Changes to an antibody Fv directed at phosphocarrier protein HPr

Target, phosphocarrier protein HPr (residues unprefixed): MSEANGQPLVRELPILNKKGLHARASAKFVQTVENFPDAEVKVTRNGETVHGSSIMGLMMLSAGIGSSITVETSGAQAAEAMAAIEALLADRFHEEE

Starting Fv (heavy chain H:, light chain L:, each numbered sequentially): VH: QVKLVQSGAEVKKPGASVKVSCKASGYNFGIFEIAWVRQAPGQGLEWIGEILPLFGLTNYAQKFQGRATMTADTSTSTVYMELSSLRSEDTAVYYCARIVVYYPRLDVWGQGTTVTVSS VL: DIQMTQSPSSLSASVGDRVTITCQASQDISNHLNWYQQKPGKAPKLLIYYANKLQSGVPSRFSGSGSGTDYTFTISSLQPEDIATYYCQQSKREVYTFGGGTKVEIK

Predicted complex (target, then binder):
């Protein structure tokens, strides 16, 4: 059983950019995660779970606009990593559309 | 230590092409986009485009679409920007810079490459 | 593209003066605004990002503020080494566009 302070943060986050979790978006996701070496990030869609540091894994989730992904962060930087990921997705991966 | 080192100055005639290199070190080269920005004498900064090295994916500003070509060589951690059909108004200093996304900004710049286009 | 209007285009101030530069975006950029310093013959250097965050190693006399479409860059006490041209840049949406620059001189 995980400890209360060690419990992972879990959020379901919508995909808002036109191209979804494609190559450029997945690279930005991984780059964002790399700012938090004391956080572990996992991403789940349709029952498939991949590491947030795997560009190819993220792309294989096939998350398009209008779908969502479930993001789990754990470790000492879990809250910071989640906030950064939320901001990235909410801003459409900084893509024009 | 993150570092971008660019190729040396070029002198070209109108109608020619120029290819500027930008060698990266000190970070995970493939996953950070590299921007190209130029500055004509006495003028401001002008965005040319960016490249994601791992996949060779590019995005060009409208003004440069069709004339600029960016490529990357992951084995040497080097990106290239080629500008074709040069005109005198392409005389500028050309910079590469690393794009980071949390929060989006150009955190490290190359030293610049002077390209002079004259008859 | 998001247009950036930066003012003034140039200014002269004395050592120790407070210097203020403004930047206006053509649409809301939600604090995605950076400030760069460029000294003659050198590459630009990032000073401030996300409107008000100071880049590592940058002196605290440099600061930024603003929100929405209107942003301000301030040097609290101008130093001789601050002679440069300063550029804002929006980073809300690609393509990331620059303001026209402000040349700062010592009078």
């Amino acid at each position: 059983m995980s400890e209360a302070n060690g419990q992972p943060l879990v959020r379901e986050l919508p995909i808002l950019n036109k191209k979804g979790l494609h190559a450029r978006a997945s690279a930005k996701f991984v780059q964002t995660v790399e700012n938090f070496p004391d956080a572990e990030v996992k991403v789940t869609r349709n029952g498939e779970t991949v590491h947030g540091s795997s560009i190819m894994g993220l792309m294989m989730l096939s998350a398009g606009i209008g779908s969502s992904i479930t993001v789990e962060t754990s470790g000492a930087q879990a809250a910071e990593a989640m906030a950064a990921i939320e901001a990235l997705l909410a801003d459409r991966f900084h893509e024009e559309e | 230590q993150v570092k971008l080192v660019q190729s040396g100055a070029e002198v070209k005639k109108p109608g020619a092409s120029v290819k500027v290199s930008c060698k990266a070190s000190g970070y995970n080269f493939g996953i950070f986009e590299i921007a190209w920005v130029r500055q004509a004498p006495g003028q401001g900064l002008e965005w040319i485009g960016e490249i994601l090295p791992l996949f060779g994916l590019t995005n060009y500003a409208q003004k440069f679409q069709g004339r600029a070509t960016m490529t990357a060589d992951t084995s040497t951690s080097t990106v290239y920007m080629e500008l074709s059909s040069l005109r005198s108004e392409d005389t500028a200093v050309y910079y590469c810079a690393r794009i980071v996304v949390y929060y989006p900004r150009l955190d490290v710049w190359g030293q610049g490459t002077t390209v002079t286009v004259s008859s | 593209d998001i247009q950036m209007t930066q003012s003034p285009s140039s200014l002269s101030a004395s050592v120790g003066d407070r210097v203020t530069i403004t930047c206006q975006a053509s649409q809301d950029i939600s604090n995605h605004l950076n400030w760069y310093q460029q000294k003659p013959g050198k590459a630009p250097k990032l000073l401030i990002y996300y409107a008000n965050k100071l880049q590592s190693g940058v002196p605290s006399r440099f600061s930024g503020s603003g929100s929405g479409t209107d942003y301000t860059f301030t040097i609290s006490s101008l130093q001789p080494e601050d002679i440069a041209t300063y550029y804002c840049q929006q980073s809300k949406r690609e393509v990331y566009t620059f303001g026209g620059g402000t040349k700062v001189e010592i009078k």

All structures and effects on binding were computed, and none was measured experimentally.

Candidate 1, H:p.Ile31Val in CDR-H1, was predicted to bind worse than the starting Fv, the initial baseline. Isoleucine had touched Gln31 and Ile55 and formed a backbone hydrogen bond to Gln31. The shorter valine kept only Ile55, so the lost hold on Gln31 was the likely cost.

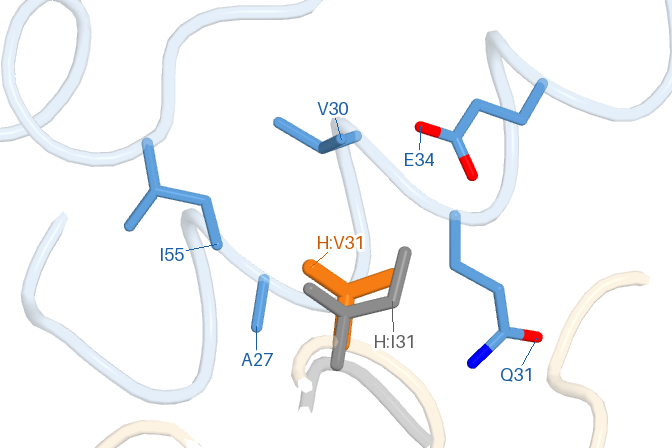
H:p.Ile31Val beside Ala27, Val30, Gln31, Glu34 and Ile55, with the old side chain gray, the new one orange and target residues blue. Here and below, any dashes link polar atoms that lie close in one sampled model; the discussion ignores those that don't recur across predictions.

Candidate 2 introduced H:p.Val100Ser in CDR-H3, and predicted binding was worse. Both residues merely grazed Gln31, so the contacts did not explain the result.

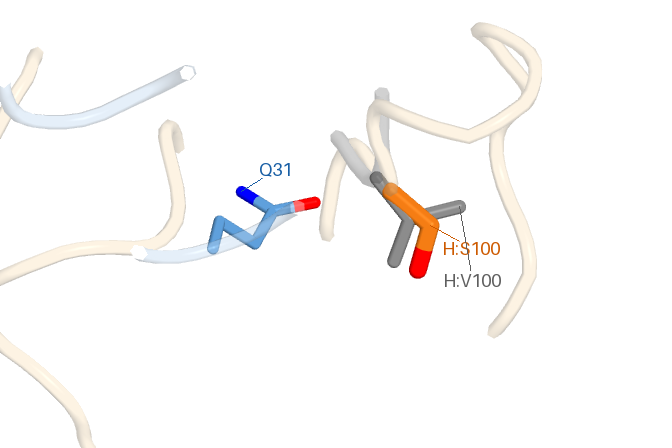
H:p.Val100Ser with Gln31.

Candidate 3 combined H:p.Pro104Asp in CDR-H3 with L:p.Arg93Ser in CDR-L3 and was predicted to bind far worse. Aspartate hardly reached His94, against which proline had rested. Serine made no stable contact, whereas arginine had touched Glu96 and formed a salt bridge and hydrogen bond with Asp91. Salt bridges from L:Lys92 to Asp91 and L:Glu94 to Lys28 also disappeared. Either change could have been responsible.

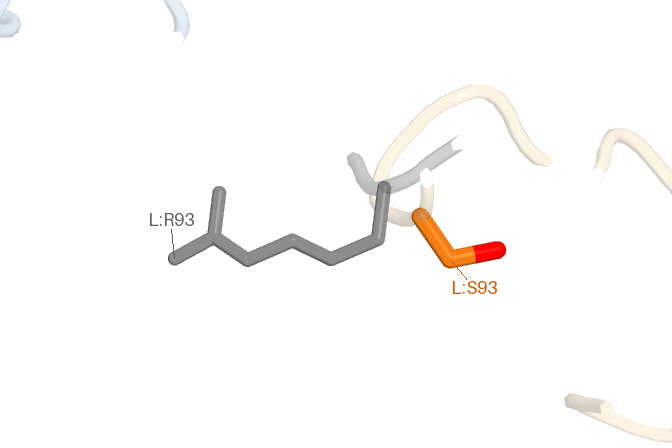
L:p.Arg93Ser, with the old binder laid onto the new pose and no target residue near enough to draw.

With H:p.Tyr102Phe in CDR-H3 and L:p.Arg93Lys, candidate 4 was predicted to bind worse. Phenylalanine, lacking the hydroxyl, retained Ala84 but lost Phe36. Lysine gave up the bonds to Asp91 and formed a salt bridge with Glu96 instead.

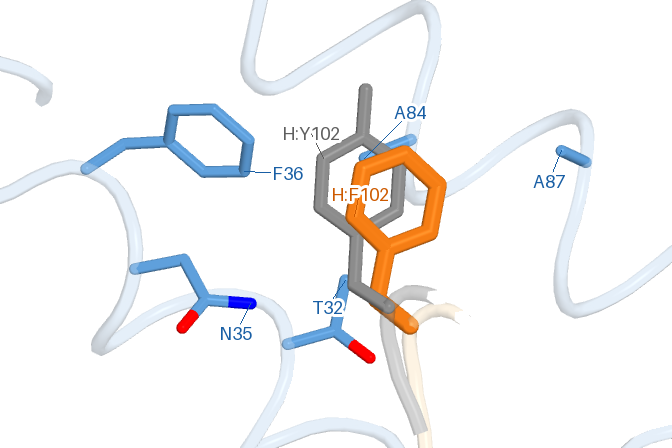
H:p.Tyr102Phe with Thr32, Asn35, Phe36, Ala84 and Ala87.

Candidate 5 paired H:p.Tyr102Pro with L:p.Arg93Lys, was predicted to bind better and became the baseline. Where tyrosine had met Phe36 and Ala84, proline nestled among Thr32, Ala84, Ala87 and Leu88, while H:Val101 gained Leu88 and H:Tyr103 gained Ala87. Lysine only touched Glu96. Since candidate 4 shared that lysine, the advantage over it came from proline, whose compact, rigid ring probably seated the loop closer to this largely nonpolar helical surface.

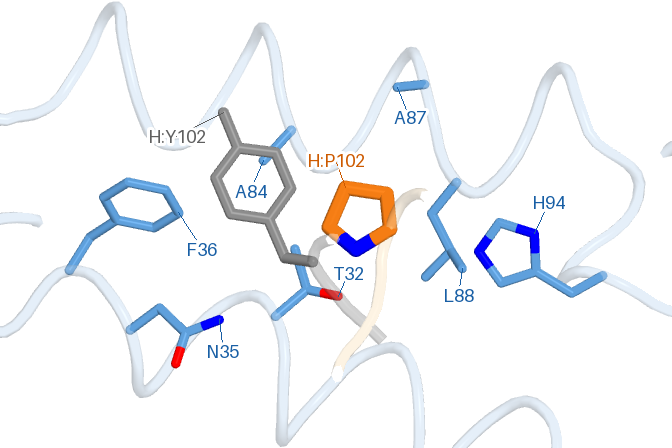
H:p.Tyr102Pro with Thr32, Phe36, Ala84, Ala87 and Leu88.

For candidate 6, H:p.Tyr103Asn in CDR-H3, the prediction was far worse binding. The backbone hydrogen bond to His94 survived, but the small polar side chain no longer covered Ala87. A new backbone hydrogen bond from H:Val101 to Asn35 apparently could not make up for the missing ring.

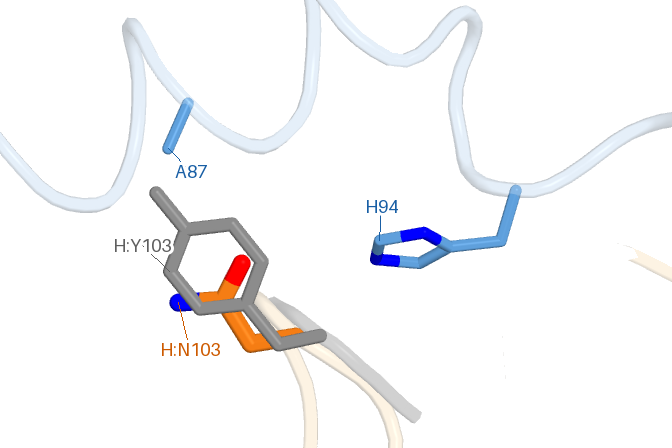
H:p.Tyr103Asn with Ala87 and His94.

Candidate 7 carried H:p.Phe32His in CDR-H1 and H:p.Tyr103His, and was predicted to bind worse. H:His32 added a hydrogen bond to the existing contact with Gln31. H:His103 kept the backbone bond to His94 but lost Ala87, as did H:Pro102, and H:Val101 left Leu88. The nonpolar losses plausibly outweighed the polar gain.

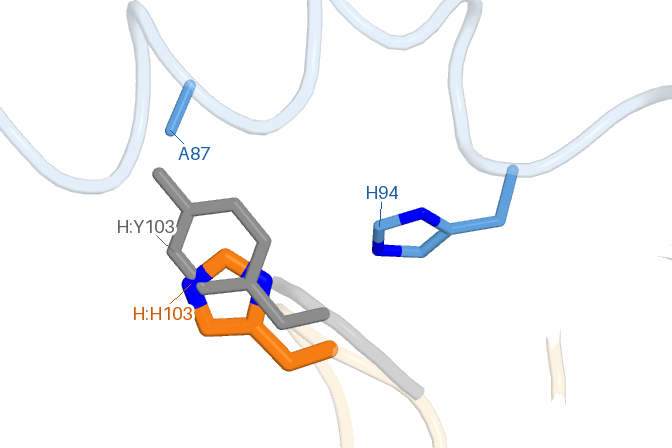
H:p.Tyr103His with Ala87 and His94.

Candidate 8, H:p.Pro102Gln with L:p.His32Tyr in CDR-L1, was also predicted to bind worse. Glutamine traded the proline's contacts with Thr32, Ala84, Ala87 and Leu88 for a hydrogen bond to Asn35, and H:Val101 lost Leu88 and His94. Tyrosine preserved the histidine's hydrogen bond to Asp91 and lay more closely against it. The uncovered nonpolar patch seemed the likelier cause.

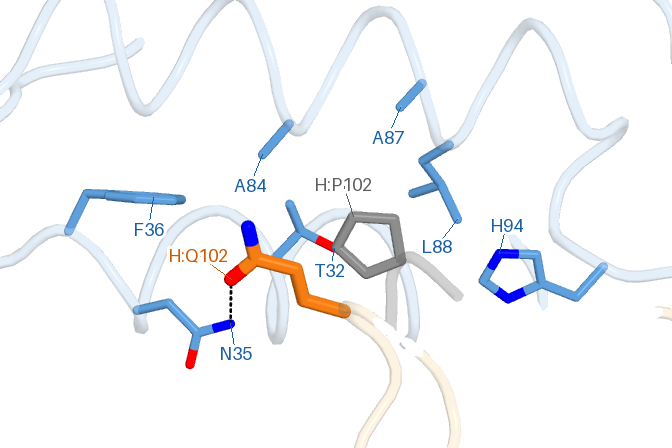
H:p.Pro102Gln with Thr32, Asn35, Ala84, Ala87 and Leu88.

H:p.Val100Ala and H:p.Pro102Glu together made candidate 9, which was predicted to bind far worse. Alanine, like valine, only brushed Gln31. Glutamate replaced the proline's packing with a backbone hydrogen bond to His94, and H:Tyr103 lost both Ala87 and its own bond to His94. A carboxylate was probably ill suited to the nonpolar patch, although its effect was not isolated.

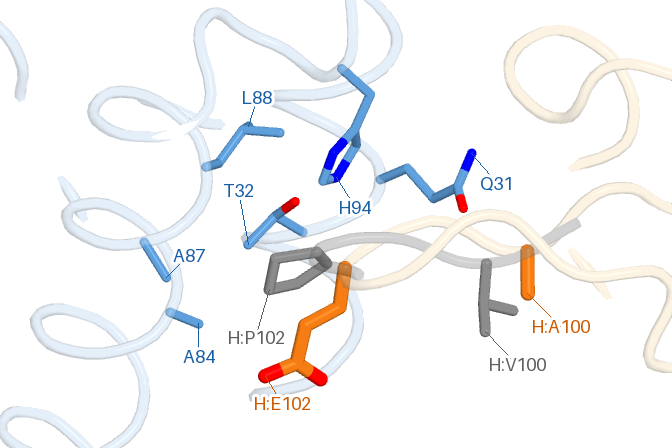
H:p.Pro102Glu and H:p.Val100Ala with Gln31, Thr32, Ala84, Ala87, Leu88 and His94.

Candidate 10 introduced H:p.Phe32Tyr and H:p.Val100Lys. It was predicted to bind better, and both changes entered the baseline. Tyrosine kept the ring against Gln31 and added a hydrogen bond to Asn35, while lysine only skimmed those residues. H:Val101 lost Leu88 and H:Pro102 lost Ala87. The new hydroxyl offered the simplest explanation, but a contribution from lysine could not be excluded.

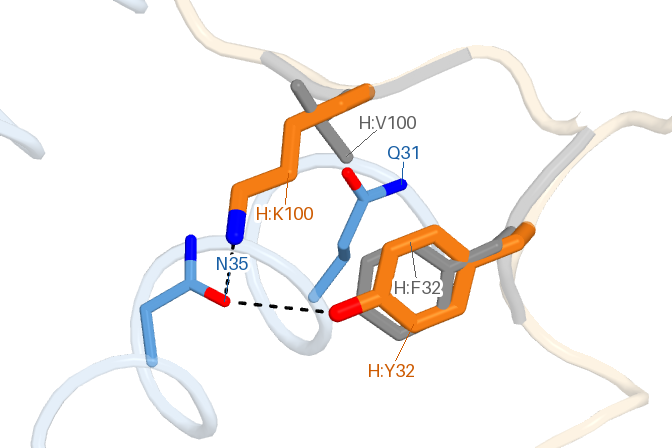
H:p.Phe32Tyr and H:p.Val100Lys with Gln31 and Asn35.

Candidate 11, H:p.Pro104Thr, was predicted to bind far worse. Threonine still lay against His94 and even hydrogen-bonded to it, but H:Pro102 lost Leu88. Because proline restricts the backbone, its removal may have loosened the loop conformation that supported this packing.

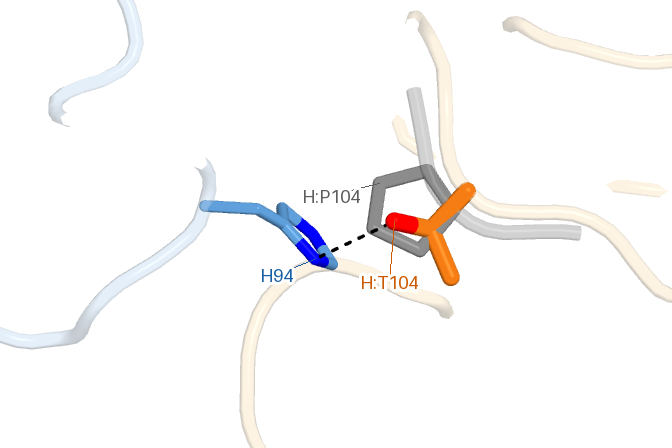
H:p.Pro104Thr with His94.

Far worse binding was predicted for candidate 12, which carried H:p.Tyr32Arg and H:p.Tyr103Lys. Arginine maintained the contacts with Gln31 and Asn35 and added a hydrogen bond to the Gln31 backbone. Lysine scarcely reached Ala87 or His94, both previously held by tyrosine, and H:Val101 lost its backbone bond to Gln31. The result fitted a need for a large ring at H:103, though arginine may have shared the cost.

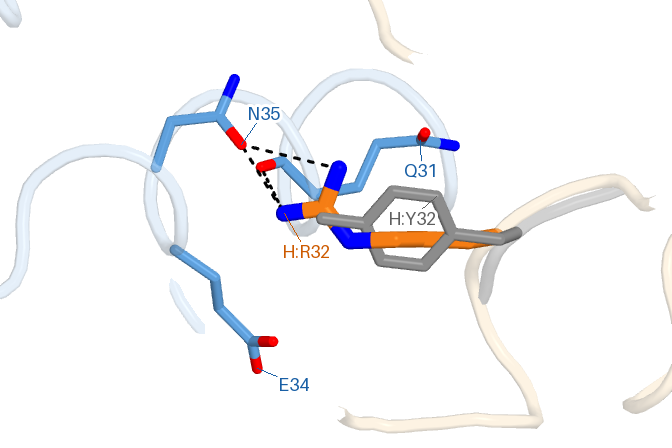
H:p.Tyr32Arg with Gln31, Glu34 and Asn35.

Candidate 13 joined H:p.Leu57Asp in CDR-H2 with L:p.His32Tyr and was predicted to bind worse. Aspartate added a salt bridge and a backbone hydrogen bond to the leucine's contact with Arg24, and tyrosine again added packing to the bond with Asp91. These gains did not explain the outcome. Stripping water from another carboxylate near Arg24, already paired with H:Glu33, may have been costly, but neither change was tested alone.

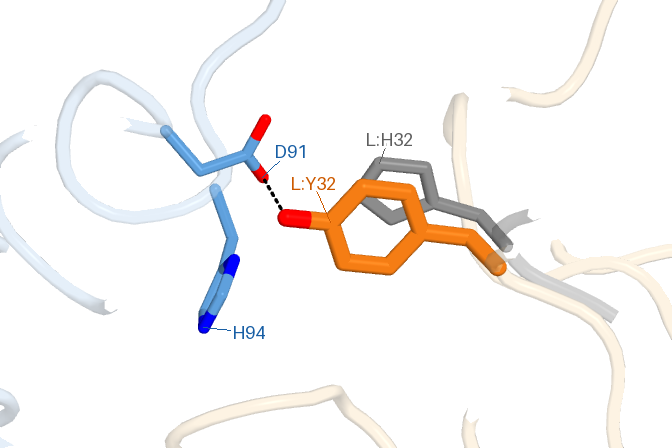
L:p.His32Tyr with Asp91 and His94.

Candidate 14 applied H:p.Ile31Val to the updated baseline, was predicted to bind better and was carried forward. Valine kept the isoleucine's contacts with Val30 and Gln31, including the backbone hydrogen bond, and also reached Ala27. That bond had been lost in candidate 1, suggesting that the intervening changes, among them neighboring H:Tyr32, had positioned the loop to suit a smaller side chain.

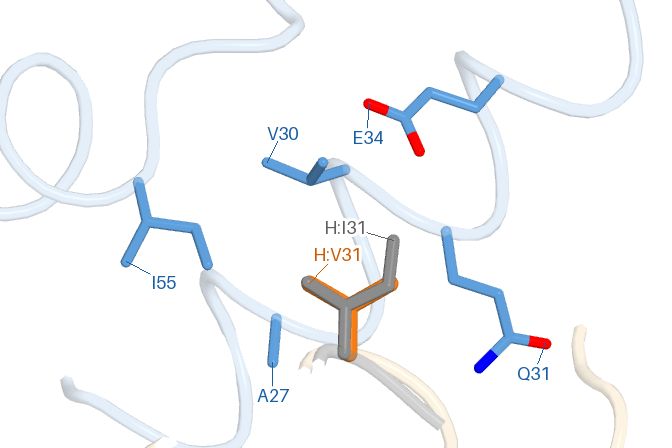
H:p.Ile31Val with Ala27, Val30, Gln31, Glu34 and Ile55.

Candidate 15 restored two starting residues through H:p.Val31Ile and L:p.Lys93Arg, and predicted binding was worse. Isoleucine lost Ala27, consistent with candidate 14. Arginine, like lysine, only touched Glu96 and did not recover its original bonds to Asp91.

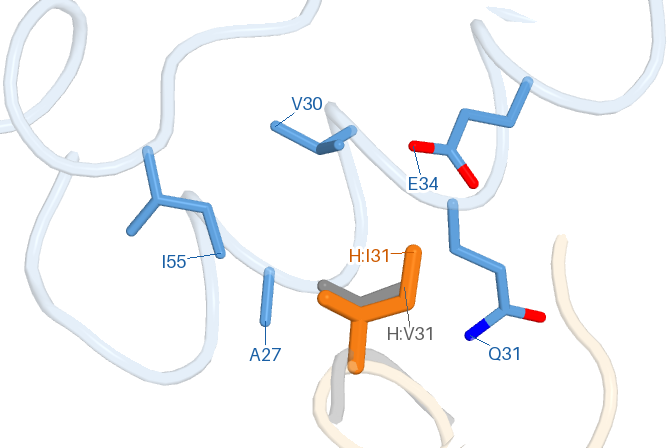
H:p.Val31Ile with Ala27, Val30, Gln31, Glu34 and Ile55.

Candidate 16, H:p.Tyr103Phe, was predicted to bind about as well as the baseline and was not adopted. Phenylalanine preserved the Ala87 contact and the backbone bond to His94, implying that the ring mattered and the hydroxyl was dispensable.

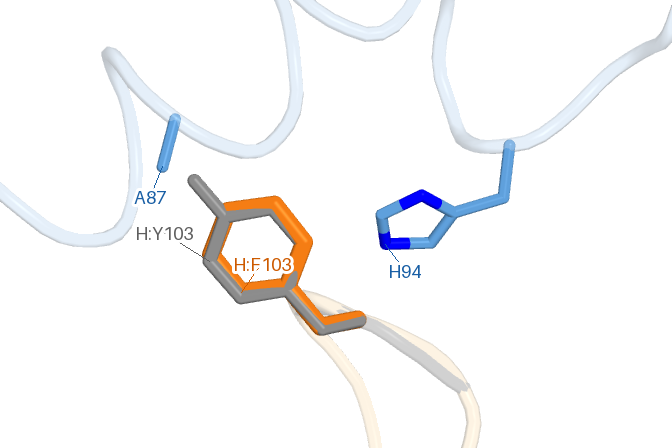
H:p.Tyr103Phe with Ala87 and His94.

In candidate 17, H:p.Leu54Ala in CDR-H2 and H:p.Pro102Val left predicted binding essentially unchanged, and the baseline stood. Alanine lost Ile55, while neighboring H:Phe55 gained Met56 and Met59. Valine kept Leu88, lost Ala84 and took over the backbone bond to His94 from H:Tyr103, which moved from Ala87 to Asp91. H:Tyr32 lost its bond to Asn35. The gains and losses apparently balanced.

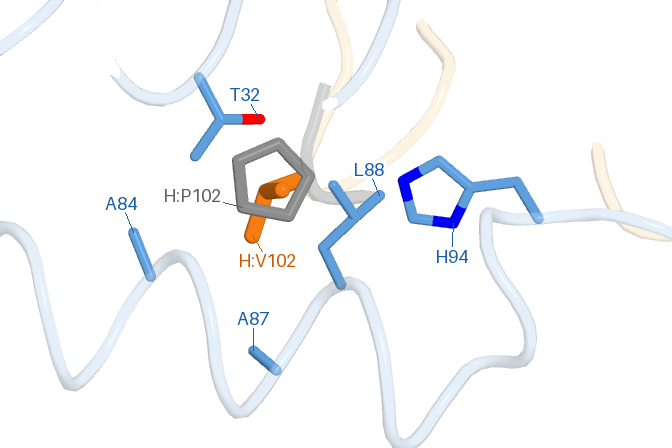
H:p.Pro102Val with Thr32, Ala84, Ala87, Leu88 and His94.

The best design was candidate 14, which carried H:p.Ile31Val, H:p.Phe32Tyr, H:p.Val100Lys, H:p.Tyr102Pro and L:p.Arg93Lys. It had a confidently modelled interface and was predicted to bind far better than the starting Fv.

Final sequence: VH: QVKLVQSGAEVKKPGASVKVSCKASGYNFGVYEIAWVRQAPGQGLEWIGEILPLFGLTNYAQKFQGRATMTADTSTSTVYMELSSLRSEDTAVYYCARIKVPYPRLDVWGQGTTVTVSS VL: DIQMTQSPSSLSASVGDRVTITCQASQDISNHLNWYQQKPGKAPKLLIYYANKLQSGVPSRFSGSGSGTDYTFTISSLQPEDIATYYCQQSKKEVYTFGGGTKVEIK

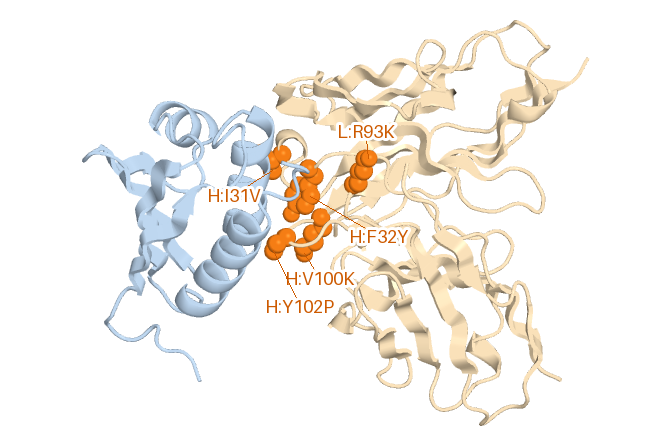
The final complex, with the target pale blue, the binder pale orange and side chains differing from the start as orange spheres.

Overall, the predictions favored close nonpolar packing by CDR-H3: a compact residue at H:102 against Ala84 and Leu88, tyrosine or phenylalanine at H:103 over Ala87, and proline at H:104 beside His94. On the helix bearing Gln31, they favored H:Tyr32, introduced together with H:Lys100, and valine at H:31 only after the other changes were present. H:Asn28 at Glu34, H:Val101 at Gln31, H:Glu33 at Arg24, and H:Leu52 and H:Phe55 around Ala23, Ala27 and Ile55 also carried the interface but were never varied. The light chain contributed through L:His32 at Asp91 and L:Lys93 at Glu96. The predictions disfavored serine at H:100 and designs with glutamine or glutamate at H:102, a polar replacement for the H:103 ring, or no proline at H:104. Added hydrogen bonds and salt bridges seldom improved predicted binding when they came at the expense of packing or a likely loss of loop rigidity.